The target was a J domain-containing protein from asterids.

Target sequence: MDCNRDEALRAKKIAEDKLVKKDFTVARKFALKARNLFPGLEGINQLLTTLDVYISGENKINGEVDWYGVLGVNSSCDDQTIRKQYRKLVLLLHPDKNKIVGADGAFKLLSEAWSLLSVTAKRFAYNQRRGSREIQQKVPMQAGGPSAASFANGYHNVAKLILSGPFVIGA

Starting minibinder sequence: MSEPTEEEKREERELLEVILSMYERLRRKGELDPELDALIEFMIIDAARFLFGEEVAAEFEEELRRRRQ

Backbone model:
């Protein structure tokens, strides 16, 4: 109904087509155009986030993906900041809103970044290969014991039911 | 100290729900290659460890291992 909305939808489709062809920089330009035309366009912020993940995933440092860049943090940040940013980005890829082209690939990139950066030994080895020196070392202070034993019982039952549902392997 | 706040726990629970929903969707579509399957399993176990501790995370690991058989 709104001319700007219709024009924004066309720009969003062009952005999605460019993403499929792996022309991420051009895709991002069209996605920004769409958002400028109609800021409330459904899924446009998720598409822009997806594109930023892909663009960052092409950035290499010493032949390796810049996984800090994929998460949008610097290499000196603490583990809590990394976890918060990882959580934020994955939540934007929510399955109920997962009509965004390329969300599966972005999810894989975010998962790779997390699997490497969340394990102290892996992060340390990655930083050495990258040539980075963290002034704030990976101090083990964040490895405090859990304090939610009674809390864990309730969530344990719910999570177990979720895992036992439609996770039937294709045997 | 380093104990997660109630807000952080709530957000991590939402994260676990998204990860599980994404896993189910990709599995039904037949789009889980072994590398992606392992990454998602790691994320499920990691979220469970954050929320419920190491003992519960170990139970999740055992359950997921059983399903691969």
């Amino acid at each position: 109904m709104d001319c700007n909305r219709d024009e924004a939808l066309r720009a969003k489709k062009i952005a999605e087509d460019k993403l499929v062809k792996k022309d991420f920089t051009v895709a991002r330009k069209f996605a920004l155009k769409a958002r400028n035309l109609f800021p409330g366009l459904e899924g446009i912020n998720q598409l822009l986030t997806t594109l930023d993940v892909y663009i960052s995933g092409e950035n290499k440092i010493n032949g390796e993906v810049d996984w800090y860049g994929v998460l949008g943090v610097n290499s000196s940040c603490d583990d809590q900041t990394i976890r918060k940013q990882y959580r934020k980005l994955v939540l934007l890829l929510h399955p109920d809103k997962n009509k965004i082209v390329g969300a599966d690939g972005a999810f894989k990139l975010l998962s790779e970044a997390w699997s490497l950066l969340s394990v102290t030994a892996k992060r340390f080895a990655y930083n050495q290969r990258r040539g980075s020196r963290e002034i704030q070392q990976k101090v083990p202070m964040q490895a405090g014991g859990p304090s939610a034993a009674s809390f864990a019982n309730g969530y344990h039952n719910v999570a177990k039911l979720i895992l036992s549902g439609p996770f039937v392997i294709g045997a | 100290m380093s104990e997660p706040t109630e807000e952080e726990k709530r957000e991590e629970r939402e994260l676990l729900e998204v990860i599980l929903s994404m896993y189910e969707r990709l599995r039904r579509k037949g789009e889980l290659d072994p590398e992606l399957d392992a990454l998602i399993e790691f994320m499920i176990i990691d979220a469970a460890r954050f929320l419920f501790g190491e003992e519960v995370a170990a139970e999740f690991e055992e359950e997921l291992r059983r399903r691969r058989q």

All structures here were generated by modelling, and the effects on binding were predicted from them rather than measured.

## Trial 1: L15G

In terms of predicted binding, L15G was neither a gain nor a loss relative to the starting design, which remained the baseline. L15, in the binder's first helix, had rested against target Y86, R87 and V90. Glycine, having no side chain, only grazed target V90 and L91, and the binder shifted. The contacts did not explain why losing that packing cost so little.

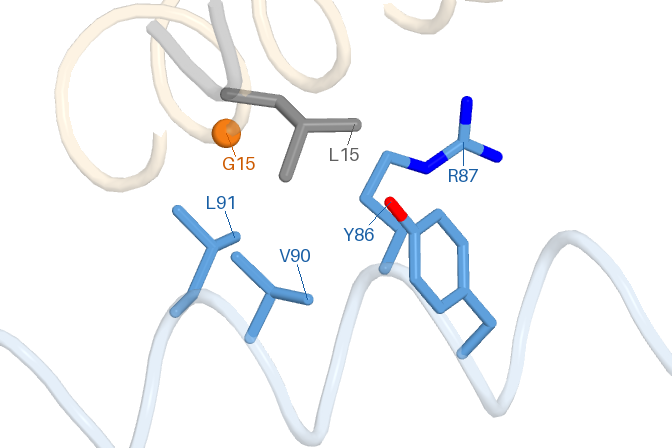
L15G with the old side chain in gray, the new residue in orange, and target Y86, R87, V90 and L91 in blue. Dashes in these pictures mark polar contacts in a single prediction; the text goes by what most predictions agree on, which may be fewer bonds.

## Trial 2: E3S

When E3S was applied to the binder, computed binding stayed flat. Neither glutamate nor serine at this loop position near the N-terminus kept a lasting contact with the target, which probably explained the tolerance, although the pose moved and binder L20 left target L163. The mutation was not kept.

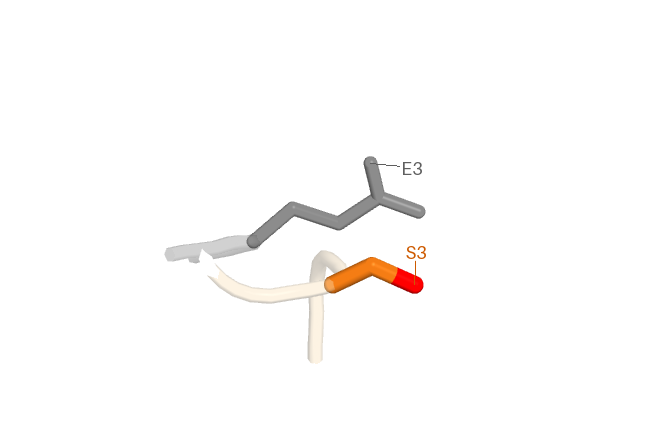
E3S, with the old binder laid onto the new pose and no target residue close enough to draw.

## Trial 3: V18I

Variant V18I behaved as a poorer binder in the model and was dropped. In the first helix, valine had touched target V90 and H94, and isoleucine also reached L91 and P95. However, the binder shifted, and its E11, L15 and S21 lost their packing against target R87, Y86 and P95, respectively. The extra methyl group may have gained local contact at the expense of how the whole helix sat.

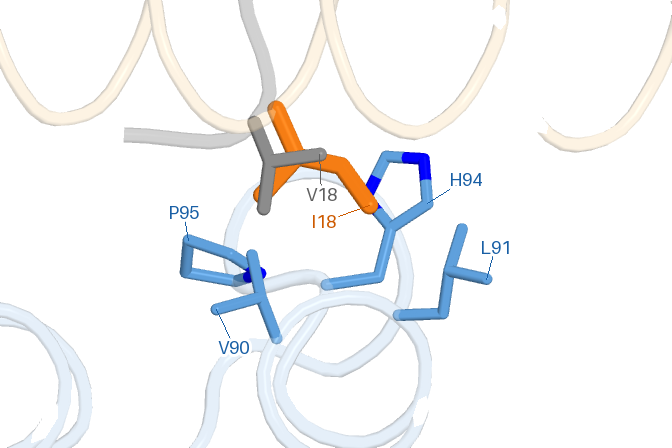
V18I beside target V90, L91, H94 and P95.

## Trial 4: D46L

D46L was predicted to leave binding unchanged, so the baseline stood. In the binder's second helix, aspartate had formed a salt bridge with target R83 and both hydrogen-bonded to and leaned on W114. Leucine held no steady contact. As the pose moved, binder L15, R25 and L39 found new packing on target L91, D104 and S115, which may have offset the losses here and elsewhere.

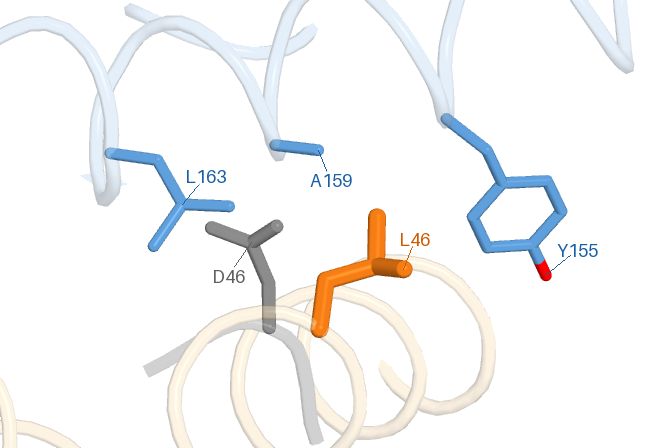
D46L with target Y155, A159 and L163, the old binder superimposed on the new pose.

## Trial 5: L15I

With L15I in place, predicted binding fell, and leucine was retained. Isoleucine still met target R87 and V90 but traded Y86 for L91. The shifted binder also gained contacts with target Y155 and H156, without a net benefit. Since glycine had been tolerated, lost packing alone was an unlikely cause; a side chain branching close to the backbone may have fitted awkwardly.

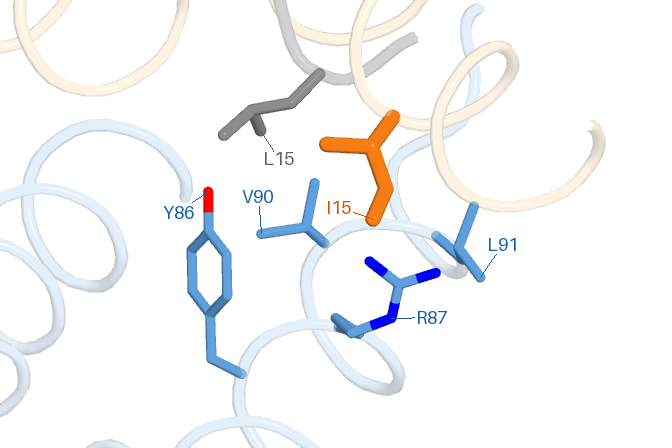
L15I beside target Y86, R87, V90 and L91.

## Trial 6: E3Q

Once E3Q was made, the binder was expected to bind the target equally well, and the baseline did not change. Glutamine, like glutamate and serine, formed no stable contact from this loop. Two neutral replacements now suggested that the charge here mattered little.

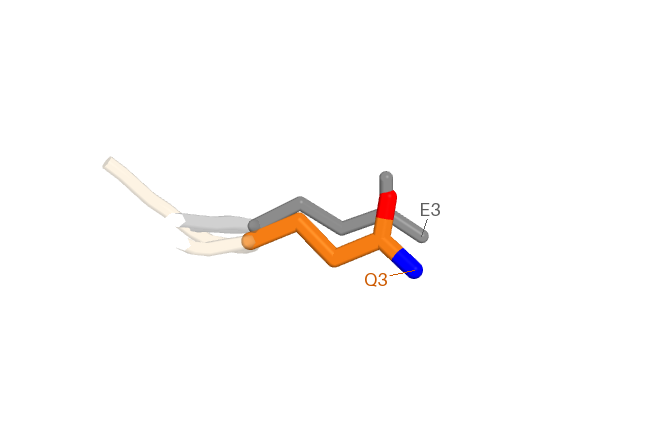
E3Q, with the old binder overlaid on the new pose and no target residue within drawing range.

## Trial 7: L15Q

For predicted binding, L15Q was a large step backward from the baseline and was discarded. Glutamine lay against target Y86 and R87 and hydrogen-bonded to R87, but lost leucine's contact with V90. The pose shifted, and binder S21 came off target P95. Partly burying a polar amide may have cost more than the hydrogen bond repaid, a penalty glycine would not have faced.

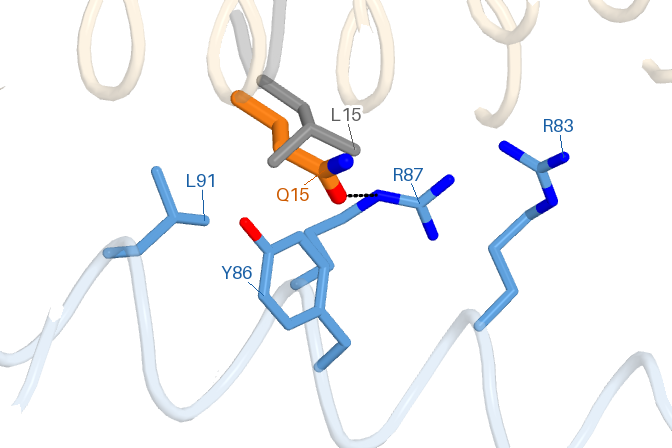
L15Q with target R83, Y86, R87 and L91, the old binder laid onto the new pose.

## Trial 8: M22F

When M22F was applied, modelled binding went up. Methionine, in the binder's first helix, had packed only against target F107. Phenylalanine kept that partner and also reached L93, P95, A103 and D104. Its broad, rigid ring probably filled a largely nonpolar hollow that the slender methionine had left partly empty. The M22F design became the baseline.

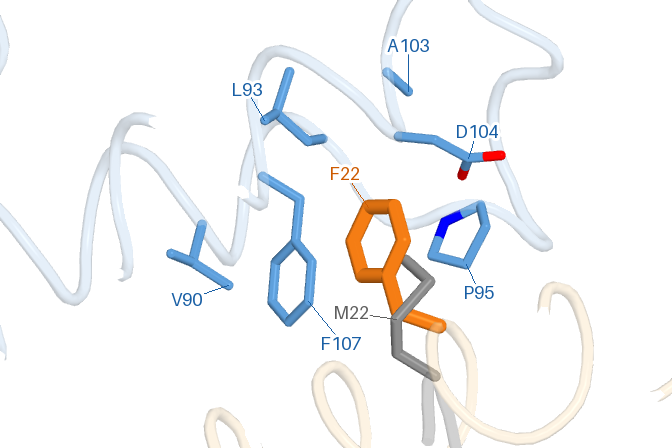
M22F among target V90, L93, P95, A103, D104 and F107, with the old binder overlaid on the new pose.

## Trial 9: L51Q

Variant L51Q was modelled as a weaker binder than the new baseline and was not carried forward. Both side chains at this second-helix position only brushed target I162. Elsewhere, binder F60 lost its packing on target F167 and binder D46 lost a backbone hydrogen bond to target R83, while binder E14 gained a salt bridge to target K97. Leucine may have helped indirectly, by holding neighbouring binder residues in place.

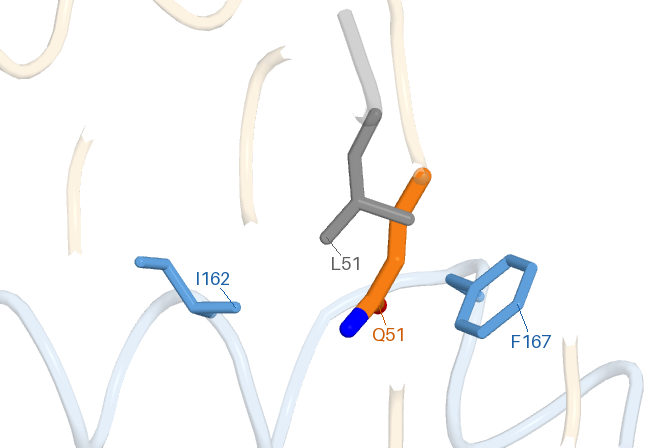
L51Q near target I162 and F167.

## Trial 10: F50E

F50E was predicted to weaken binding greatly, so phenylalanine stayed. From the second helix, its ring had lain against target R83. Glutamate kept that contact and added a salt bridge, but the pose shifted: binder L16 left target I162 and L163, and binder E17 also left L163. An exposed charge pair competes with water, and this one was apparently a poor substitute for the ring and the packing lost elsewhere.

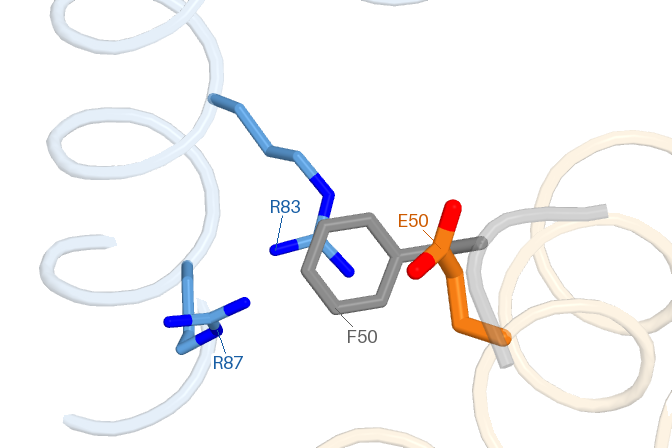
F50E beside target R83 and R87.

## Trial 11: F52Y

With F52Y in place, computed binding rose. Phenylalanine in the second helix had contacted target I162, P166 and F167. Tyrosine kept only I162, but hydrogen-bonded to its backbone, as the added hydroxyl allows. Binder R25, I40 and M43 also gained packing against target D104, F107 and Y86, respectively, so the benefit may have come from both the bond and better seating. F52Y joined M22F in the baseline.

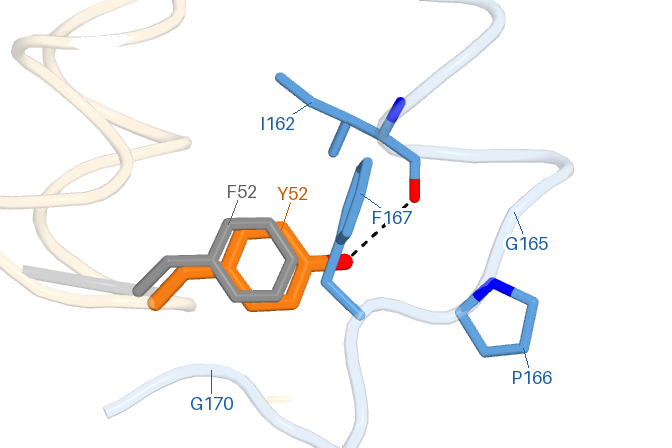
F52Y with target I162, G165, P166, F167 and G170.

## Trial 12: D46Q

Once D46Q was made, the binder was expected to bind worse, and aspartate was retained. Glutamine gave up the salt bridge to target R83 and the hydrogen bond to W114, merely skimming W114 and S118. Binder D37 and I40 also lost contacts with target F151 and F107. Leucine had shed the same aspartate bonds without penalty on an earlier baseline, so the changes elsewhere may have made the difference.

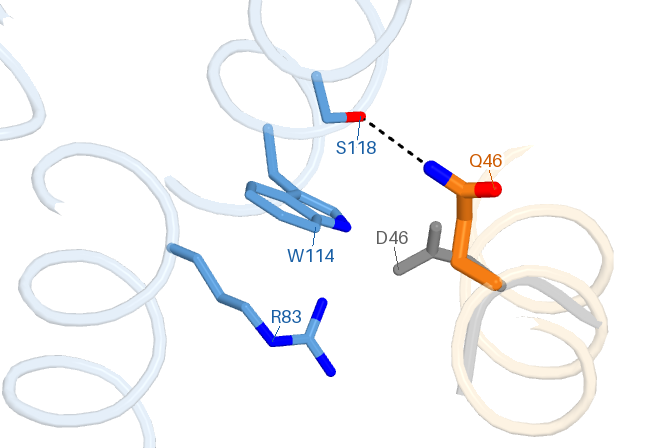
D46Q near target R83, W114 and S118.

## Trial 13: V18A

In predicted binding, V18A was neither ahead of the baseline nor behind it, and it was not adopted. Alanine still touched target H94 but no longer V90, while binder R25 moved its packing from target D104 to P95. Taken with V18I, this suggested that the position tolerated a smaller side chain more readily than a larger one.

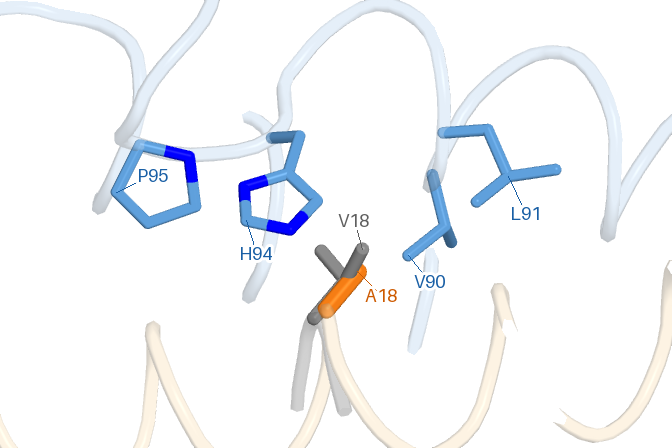
V18A beside target V90, L91, H94 and P95.

## Trial 14: E11Q

Applying E11Q left modelled binding flat and the baseline unchanged. In the first helix, glutamine replaced the salt bridge to target R87 with a hydrogen bond and still lay against that arginine. Binder R68 gained contacts with target Y155, while binder D37 lost its bond to target F151. A neutral polar partner appeared to be enough for R87 here.

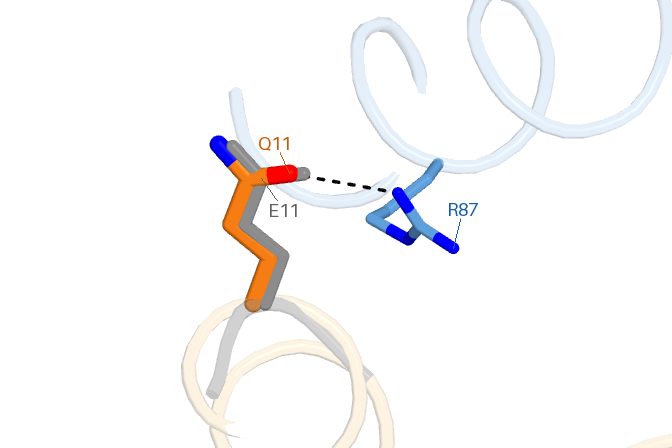
E11Q next to target R87.

## Trial 15: P34V

Variant P34V behaved in the model as the baseline's equal and was set aside. Proline, early in the second helix, had only glanced off target A149, whereas valine settled against A148. Binder D37 again lost its hydrogen bond to the backbone of target F151. The new nonpolar contact may have been too small to matter, or cancelled by that loss.

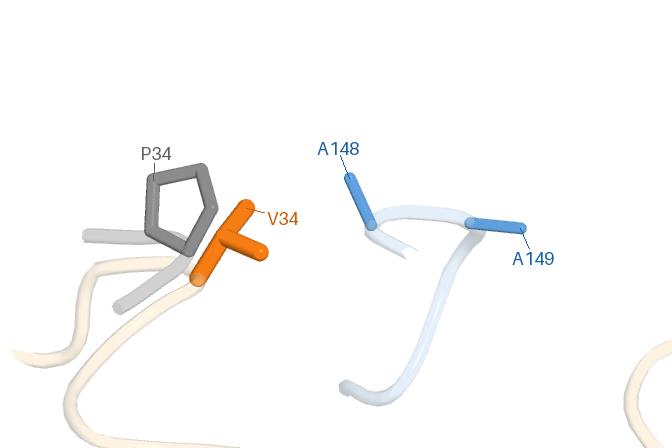
P34V near target A148 and A149.

## Trial 16: Y23D

Y23D was predicted to weaken binding and was rejected. Tyrosine in the binder's first helix had rested on target Y155. Aspartate hydrogen-bonded to Y155 and touched both it and H156. Despite some new contacts elsewhere, binder R25 and L26 lost packing on target D104 and F107, and binder D37 lost its bond to target F151. A small charged group probably could not replace the aromatic surface.

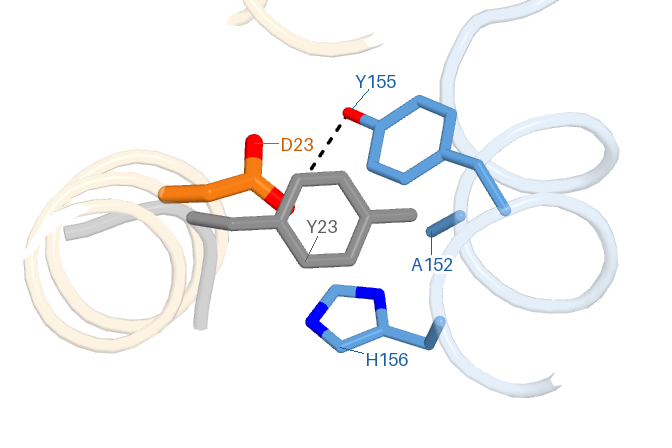
Y23D beside target A152, Y155 and H156.

## Trial 17: I44V

With I44V in place, predicted binding stayed level, and isoleucine was kept. The shorter side chain in the second helix contacted target A159 instead of Y155, and the bond from binder D37 to target F151 was lost. One nonpolar contact seemed to stand in for another.

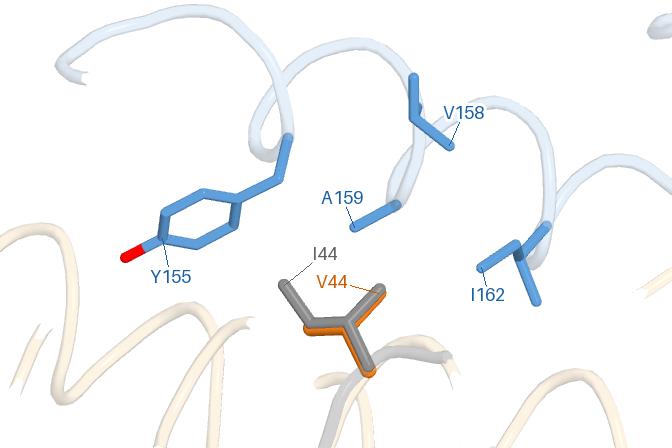
I44V among target Y155, V158, A159 and I162.

## The final design and its lessons

The best design carried M22F and F52Y. It was predicted to bind far better than the start, with a confidently modelled interface.

Final sequence: MSEPTEEEKREERELLEVILSFYERLRRKGELDPELDALIEFMIIDAARFLYGEEVAAEFEEELRRRRQ

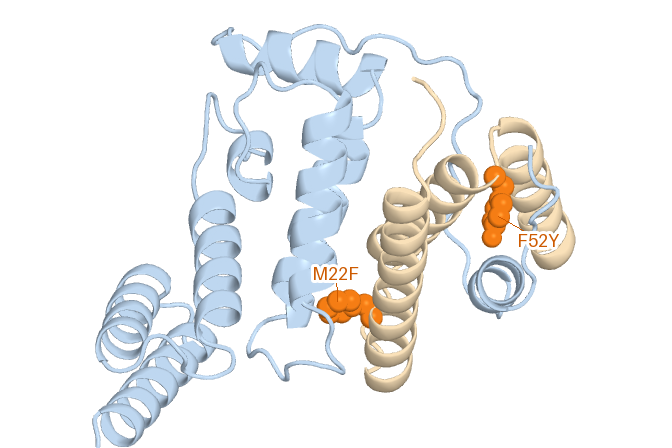
The whole final complex, with the target pale blue, the binder pale orange, and the side chains from M22F and F52Y as orange spheres.

The predictions favored aromatic side chains at four binder positions: phenylalanine at 22 among target L93, P95 and F107, tyrosine at 52 bonding to the backbone of target I162, Y23 against target Y155, and F50 against target R83. They also favored keeping leucine at 15 and 51, although glycine was tolerated at 15, and valine or alanine at 18.

Around these, binder L39, F42 and M43 covered the target helix running from F107 to S115, and binder L16 and L20 met target L163. Acidic binder residues E11, E12 and D46 paired with target R83 or R87, and basic R25 and K29 with target D104. Of these supporting positions, only 11 and 46 were tested, and each could lose its salt bridge without a predicted cost in at least one variant.

The changes to avoid, according to the predictions, were acidic residues at binder positions 23 and 50, glutamine at 15, 46 and 51, and isoleucine at 15 and 18. A new hydrogen bond or salt bridge did not rescue a design that gave up a nonpolar or aromatic side chain to make it; the favored bond came with the ring still in place.